# Designing a minibinder for an Arthrobacter cell wall protein

The target is a cell wall protein from Arthrobacter, possibly a single domain of it. The binding site consists mostly of loops, with a few helix and strand residues.

Target sequence: MPSSSVSASSLDSEISPHAKGTTLKFECNNPIGAGLTAADLGAGTEKPGVPEVLYINTTSTGTGPNQWGDGVTSDGLQFQKMGLVMKAGTAFTLSVPTEKRGRTKIGWSNSGYTLADELVIPGCTSAQANANWIVYPGGFWLKEPGGVPLEATTDQTTQTIYSPIGKTCS

Starting minibinder, 65 residues: MRYDPSKDTLIFDDENGNERVATSIDGSIRVSAEDITIVEHGDSFVRVTYRQDGEERTAILFYQR

Folding the sequences together gives this model.
């Protein structure tokens, strides 16, 4: 009897984000937990980020890239969950580089999914006075795994952060 | 103790015997609970170690409300 081989394809749920736009104002009111001290973060300096401003994925260790998986989809992009860790009281803007906006979006700050090119963070406050780092849910919307660039702009500098998603950035 | 990778959640008993649920923020943990050890109980998080891809790794998981 011939056997037929059936390829199981991933079936991602298509969703409609709660907010979409080129530039979204960040909403500070839904952080994860009560905040973290610097000691709670651990070895954050080797993780993608800008010292004393923000880190992406600094709550775990490991030398491999973050997992690429079967996330929900919107606008032809797949969601990759990734926490955003920020210094309390520091304002900054996260922007997808213009040339990447057809293949990358971002969405942090709420209890549901958002999808944007830029997020304007107003210097969120910590619920706990001795915990200077605040964690928010969210992530990237991507077409493919890779080293994902994101520009972080403060009133003093602009720096590009590269996040390895599913493969190394090199 | 149980780990649900589809929700990135650890279900465990805290130091007082109360069941808690804690969540990974980045989906980095892909192993079962037998490969996960809680090494620190914080006020709103647990720190775990887990063995994955031939490495011992550490992560913070955040309590659900």
């Amino acid at each position: 009897m011939p056997s037929s081989s059936v390829s199981a394809s991933s079936l991602d749920s298509e969703i409609s984000p709660h907010a979409k736009g080129t530039t979204l104002k960040f909403e500070c009111n839904n952080p994860i937990g009560a905040g973290l001290t610097a000691a709670d973060l651990g070895a954050g300096t080797e993780k993608p980020g800008v010292p004393e401003v923000l880190y992406i994925n600094t709550t775990s260790t490991g030398t491999g890239p973050n997992q690429w998986g079967d996330g929900v989809t919107s606008d032809g992009l797949q969601f990759q969950k990734m926490g955003l860790v920020m210094k309390a009281g520091t304002a900054f803007t996260l922007s997808v580089p213009t040339e990447k906006r057809g293949r990358t979006k971002i969405g942090w700050s709420n209890s549901g999914y958002t999808l944007a090119d830029e997020l304007v963070i107003p210097g969120c406050t910590s619920a706990q006075a001795n915990a200077n780092w605040i964690v928010y849910p969210g992530g990237f919307w991507l077409k493919e795994p890779g080293g994902v660039p994101l520009e972080a702009t403060t009133d003093q500098t602009t720096q590009t952060i590269y996040s390895p998603i599913g493969k190394t950035c090199s | 103790m149980r780990y649900d990778p589809s929700k990135d959640t650890l279900i465990f008993d805290d130091e007082n015997g109360n069941e808690r649920v804690a969540t990974s923020i980045d989906g980095s943990i892909r192993v079962s609970a037998e490969d996960i050890t809680i090494v620190e109980h914080g006020d709103s998080f647990v720190r775990v170690t887990y063995r994955q891809d031939g490495e011992e790794r550490t992560a913070i998981l955040f309590y659900q409300r």

All structures and binding effects here are computed rather than measured. Each trial makes substitutions in the reference, meaning the best binder so far, and is compared with it.

## Trial 1: A59T

Binder A59, in strand 6, rests against target S60. What happens if it becomes threonine?

Predicted binding is greatly reduced, and no reliable pose emerges. Threonine adds a branch and a hydroxyl, but the contacts do not explain why this reference rejects it.

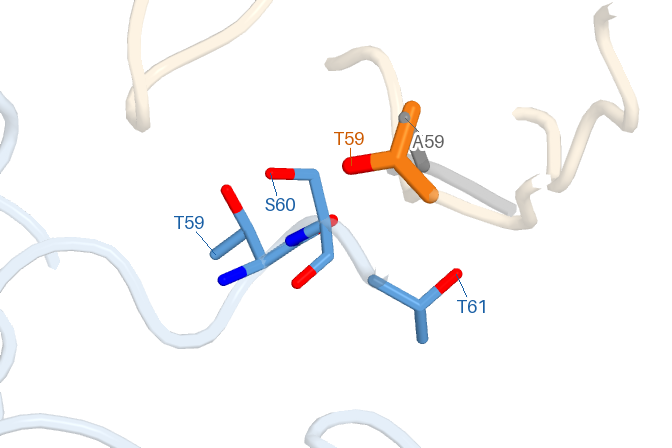
A59T overlaid on the reference pose near target T59, S60 and T61, with the old side chain gray, the new one orange and target residues blue. Throughout, dashed lines are the polar contacts of just the one model drawn; only those that persist from model to model count as bonds in the text.

## Trial 2: S28Q/F62L

Binder loop residue S28 grazes target S60, while F62 in strand 6 packs against target I32, L36 and V135. How do glutamine and leucine fare in their places?

The pair is disfavored by the calculation, and the binder's placement is uncertain. Leucine may cover that hydrophobic patch less fully than a ring, although S28Q could also be responsible.

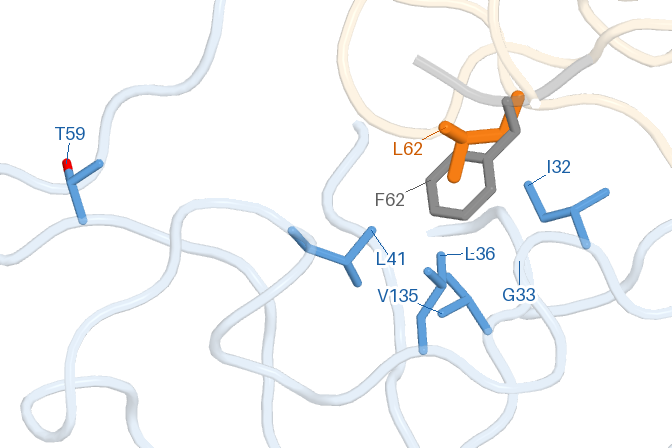
F62L among target I32, G33, L36, L41, T59 and V135.

## Trial 3: D26T

Binder D26 sits in a loop, against target M82. What does threonine do here?

The variant is expected to be a much weaker binder, with no dependable pose. The loop may need aspartate's charge, its shape or both.

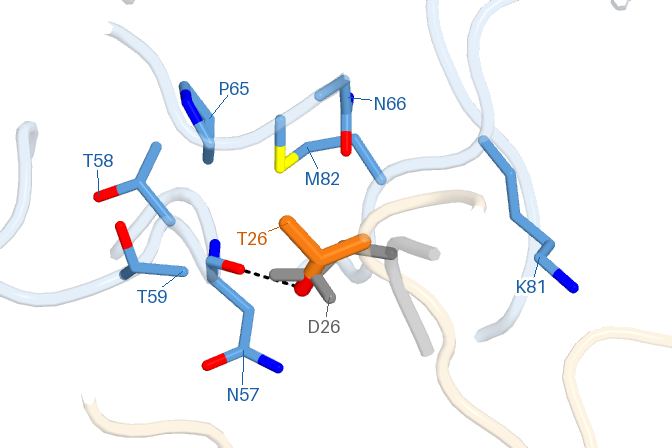
D26T near target N57, T58, K81 and M82.

## Trial 4: K7W/R30Y

Binder loop residues K7 and R30 only brush target K81 and Q67, respectively. What follows when both become aromatic?

The substitutions are predicted to destabilize the complex greatly, leaving no credible pose. Such faint original contacts explain little, and neither substitution can be singled out.

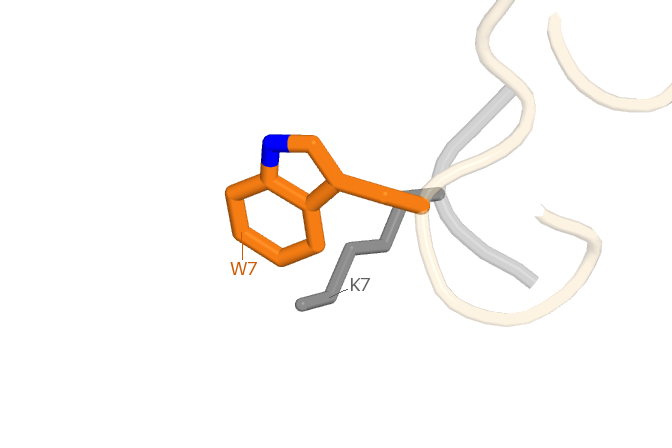
K7W overlaid on the reference pose, with no target residue near enough to draw.

## Trial 5: D8E

Binder D8, in strand 2, packs against target K81 and forms a salt bridge with it. How does the longer glutamate compare?

Predicted binding is sharply reduced, and the pose is unresolved. The charge is the same, so aspartate's shorter reach probably matters.

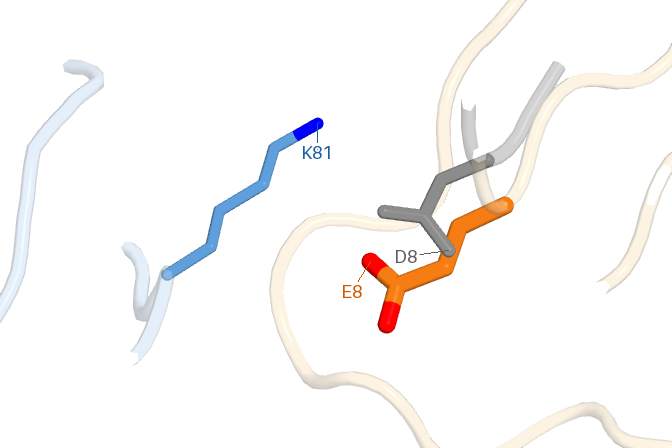
D8E beside target K81.

## Trial 6: D8K

What if the same binder D8, paired with target K81, becomes lysine?

The calculation strongly disfavors this, again without a trustworthy pose. Repulsion between the lysines is plausible, but glutamate also does poorly, suggesting that both length and charge count.

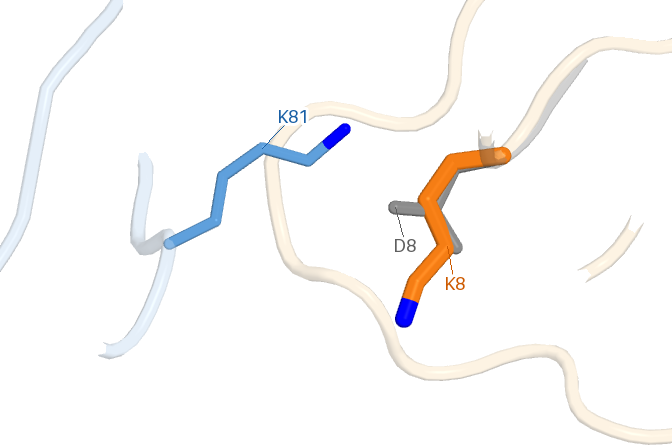
D8K overlaid on the reference pose beside target K81.

## Trial 7: G27N

Binder loop residue G27 lies at the edge of contact with target Q67 and K81. What comes of giving it an asparagine side chain?

Predicted binding is improved, and G27N enters the reference. N27 packs against target Q67, although binder D26 loses its contact with target M82. The small amide probably fills space that glycine leaves empty along this polar surface.

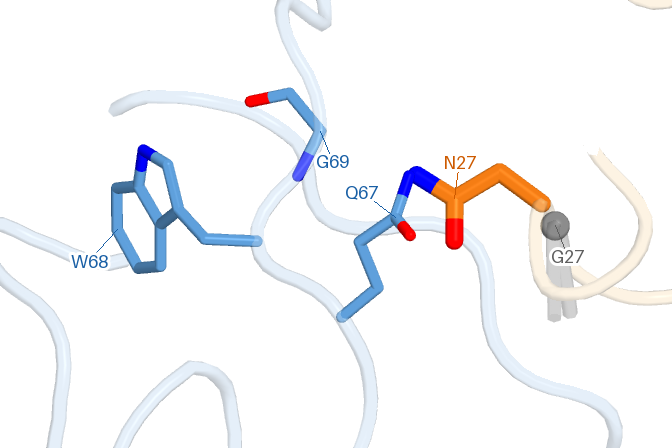
G27N beside target Q67, W68 and G69.

## Trial 8: I60L/L61F

In binder strand 6, I60 packs against target L41 and T59 and hydrogen-bonds to the latter through its backbone. Its neighbor L61 has no lasting target contact. How do leucine and phenylalanine perform?

This is expected to be a weaker binder. L60 keeps the backbone pairing but trades target L41 for L36, and F61 makes no steady contact. Binder N27 gains a hydrogen bond to target Q80, while D26 and R30 lose packing on target T58 and Q67. The rearranged packing may be the cost, but either substitution could cause it.

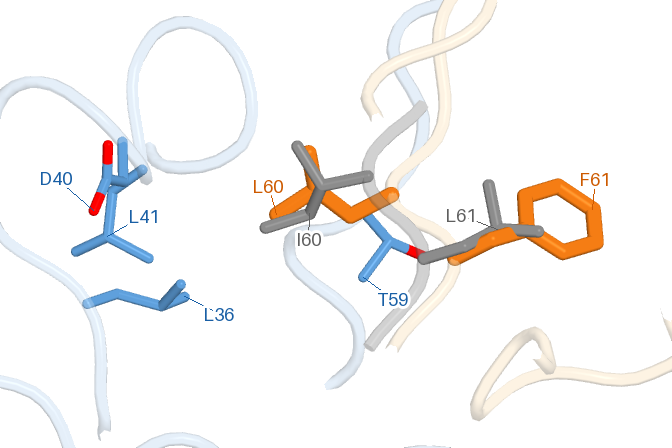
I60L/L61F near target L36, D40, L41 and T59.

## Trial 9: I25P

Binder loop residue I25 nestles among target I32, T59, G83 and V135. What is the effect of proline?

Predicted binding is essentially unchanged, so the reference keeps I25. P25 packs only on target T59, but its backbone hydrogen-bonds to target M82 and G83. Binder D26 shifts its packing from target T58 to M82. The backbone bonds and a stiffer loop may offset the lost hydrophobic contact.

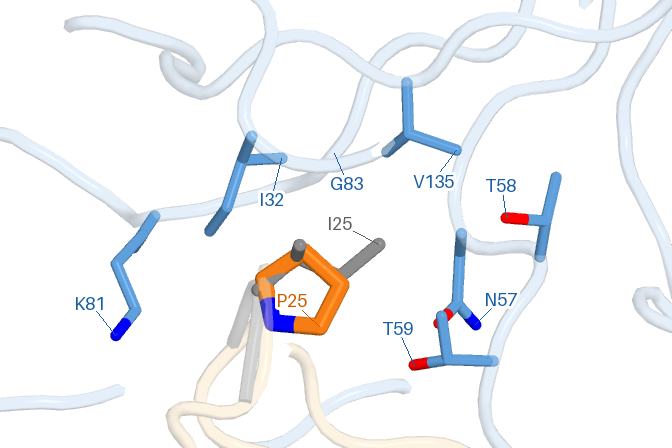
I25P among target I32, T59, G83 and V135.

## Trial 10: I29R/I60L

Binder loop residue I29 has no steady target contact, whereas I60 touches target L41 and T59. What do arginine and leucine bring together?

The pair is predicted to destabilize the complex. R29 contacts target Q67 and forms a salt bridge with target D70, and binder N27 gains hydrogen bonds to target Q80 and K81. However, L60 loses target L41, and binder D8 loses its salt bridge to target K81. These losses may outweigh the gains.

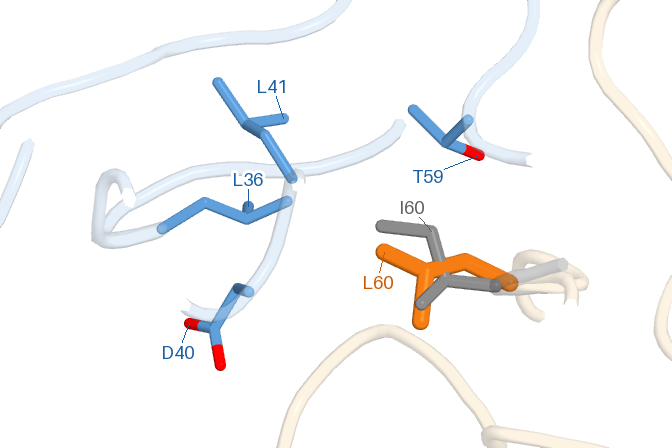
I60L near target L36, D40, L41 and T59.

## Trial 11: D26N

In the current reference, binder D26 packs against target T58 and hydrogen-bonds to it. How does asparagine, similar in shape but neutral, compare?

Predicted binding is greatly reduced. The pose shifts, with N26 bonding to the backbone of target N57 and G83. Binder R57 gains a salt bridge to target D70, but I25 and R30 lose packing on target G83 and Q67. Shape alone seems insufficient, which points to the carboxylate.

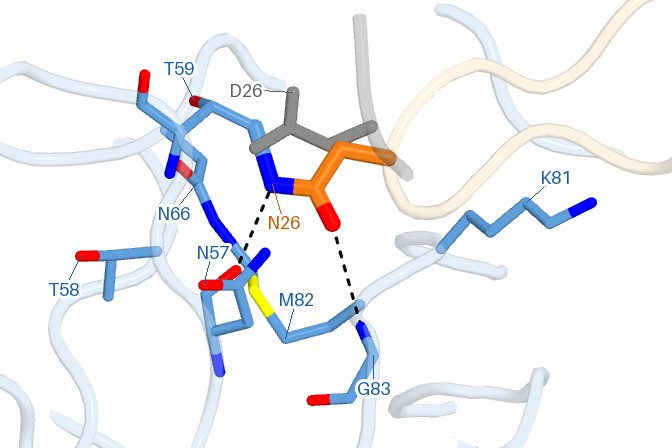
D26N among target N57, T58, M82 and G83.

## Trial 12: D26Q

What if binder D26, with its hydrogen bond to target T58, becomes glutamine?

The variant is heavily disfavored by the calculation and has no reliable pose. Like threonine and asparagine, glutamine lacks the carboxylate that seems to position this loop.

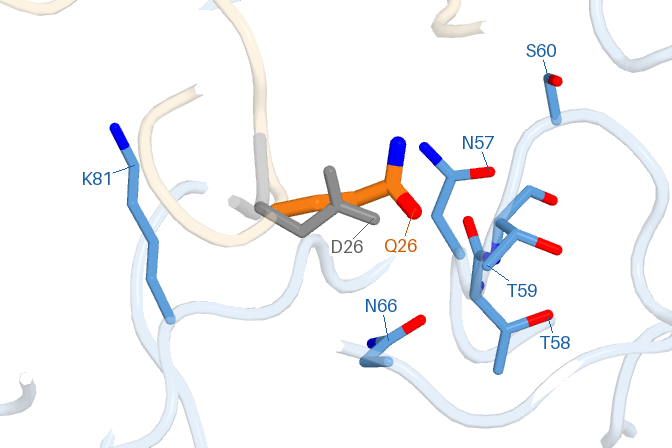
D26Q near target N57, T58, T59 and N66.

## Trial 13: I29R

Binder I29 makes no lasting target contact in the reference. How does arginine fare here on its own?

A much weaker binder is expected. R29 only skims target Q67. Binder D8 again loses its salt bridge to target K81, and F45 loses contact with target D40, though binder R47 now forms a salt bridge with that aspartate. Both R29 variants lose the D8 bridge, suggesting that arginine disturbs how the binder sits. Why the penalty is milder with I60L is unclear.

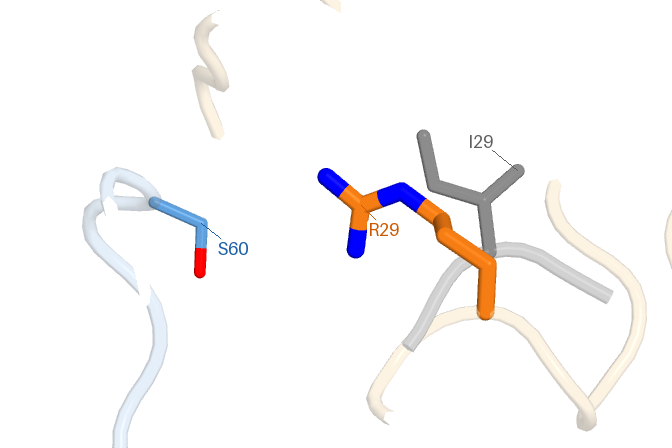
I29R near target S60.

## Trial 14: N27S

Binder N27 packs against target Q67. What changes with the smaller serine?

Predicted binding is reduced. S27 only grazes target Q67 and K81, as glycine does, and binder D26, I60 and F62 each lose some contact. Asparagine's extra reach appears useful here.

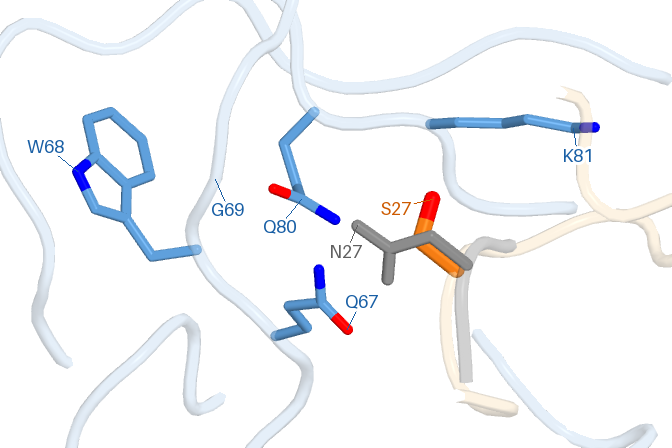
N27S beside target Q67, W68, Q80 and K81.

## Trial 15: A59T

Binder A59 still rests against target S60. What does threonine do in a reference that carries G27N?

The substitution is predicted to stabilize the complex and is carried forward. Binder T59 keeps the packing and hydrogen-bonds to target T59 and the backbone of target S60, while binder I60 loses its backbone bonds to target T59. The hydroxyl probably suits this polar loop. Only G27N separates this variant from that of trial 1, so N27 may settle the binder in a pose where threonine fits.

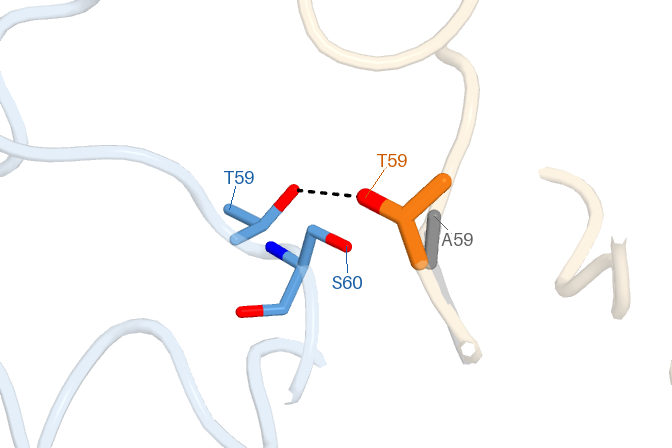
A59T beside target T59 and S60.

## Trial 16: I25P/S28M

Binder I25 packs against target I32, G83 and V135, with backbone bonds to target M82 and G83. In the same loop, S28 lightly touches target T58, S60 and N66. What do proline and methionine do together?

The calculation favors the pair, and both join the reference. P25 keeps isoleucine's contacts and adds target T58, whereas M28 only brushes target Q67. Binder D26 gains hydrogen bonds to the backbone of target T58 and G83, although binder Y50 and T58 lose bonds to target S60 and T61. The loop may be better seated. Neither substitution can take the credit, since I25P alone is neutral in an earlier reference and S28M is not tested alone.

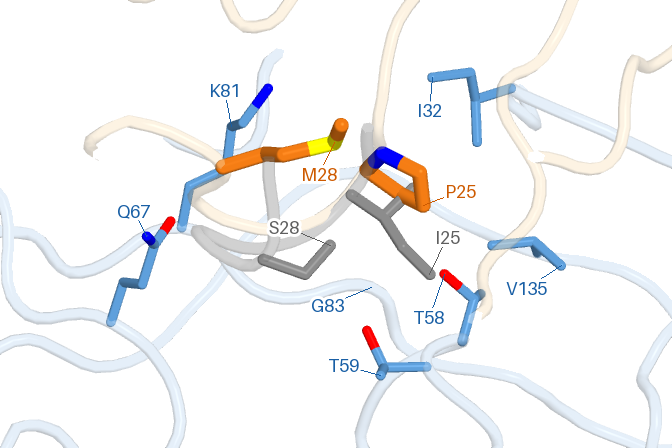
I25P/S28M near target I32, T58, Q67, G83 and V135.

## Trial 17: V31L

Binder loop residue V31 has no steady contact with the target. What results from the slightly larger leucine?

Predicted binding is markedly reduced. L31 makes no steady contact either, but binder I29 loses its hold on target Q67, and binder R57 no longer packs on target T59. The effect is probably indirect, perhaps through the binder's own packing.

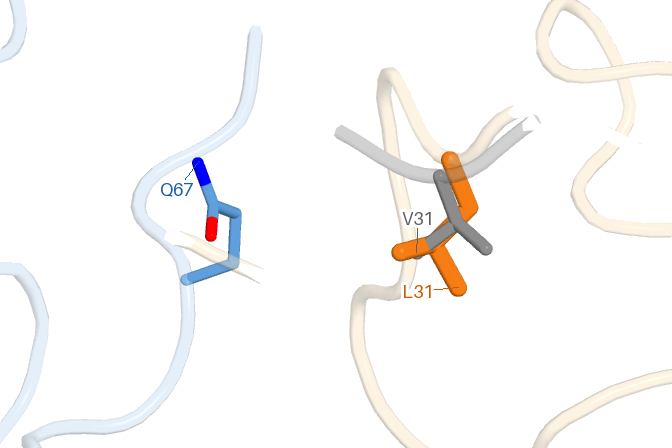
V31L near target Q67.

## Trial 18: D26W/F45K

Binder D26 now packs against target N57 and M82 and hydrogen-bonds to target T58 and G83. F45, in strand 5, lies against target L36 and D40. How do tryptophan and lysine fare?

The pair is predicted to destabilize the complex severely, and no convincing pose is found. Losing the carboxylate could be enough, given the other D26 variants, so the effect of F45K remains unknown.

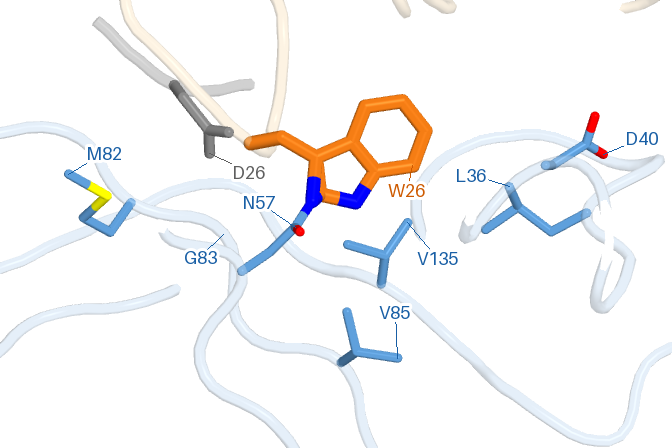
D26W with target N57, M82, G83 and V135 among the residues drawn.

## The final design

The best design comes from trial 16 and carries I25P/G27N/S28M/A59T. It is expected to be a much stronger binder than the starting design, and its interface is modelled with confidence.

Final sequence: MRYDPSKDTLIFDDENGNERVATSPDNMIRVSAEDITIVEHGDSFVRVTYRQDGEERTTILFYQR

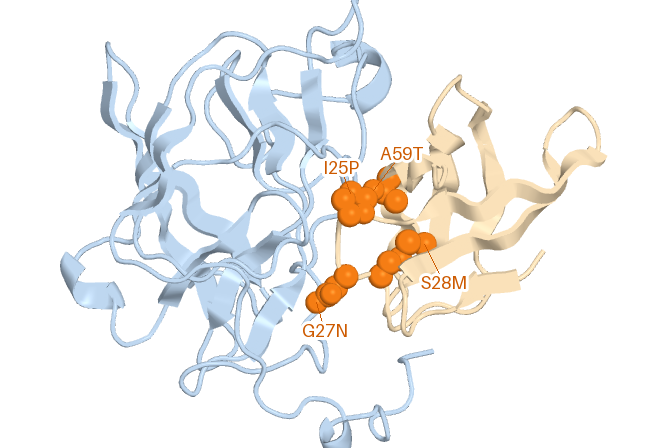
The final complex, with the target pale blue, the binder pale orange and the side chains that differ from the start as orange spheres.

## What this target wants from a binder

The predictions favor a loop that fits closely against target K81, M82 and G83. Binder position 25 takes isoleucine or proline beside target I32 and V135. Position 26 calls for aspartate, which bonds to target T58 and G83. Position 27 does best with asparagine, which in the final model reaches target Q67, Q80 and K81. Nearby, binder D8 supplies a short acidic partner for target K81.

Binder strand 6 follows the polar target loop from T58 to P65, using E55, R57, T58 and T59, with threonine at 59 favored only once N27 is present. Binder F45, I60 and F62 cover the hydrophobic surface formed by target I32, L36, L41 and V135. Keeping them looks prudent, although each is changed only alongside another substitution.

The calculations argue against replacing binder D8 or D26, even conservatively, and against serine at 27, arginine at 29 or leucine at 31. The last two suggest caution even at positions that make little contact with the target.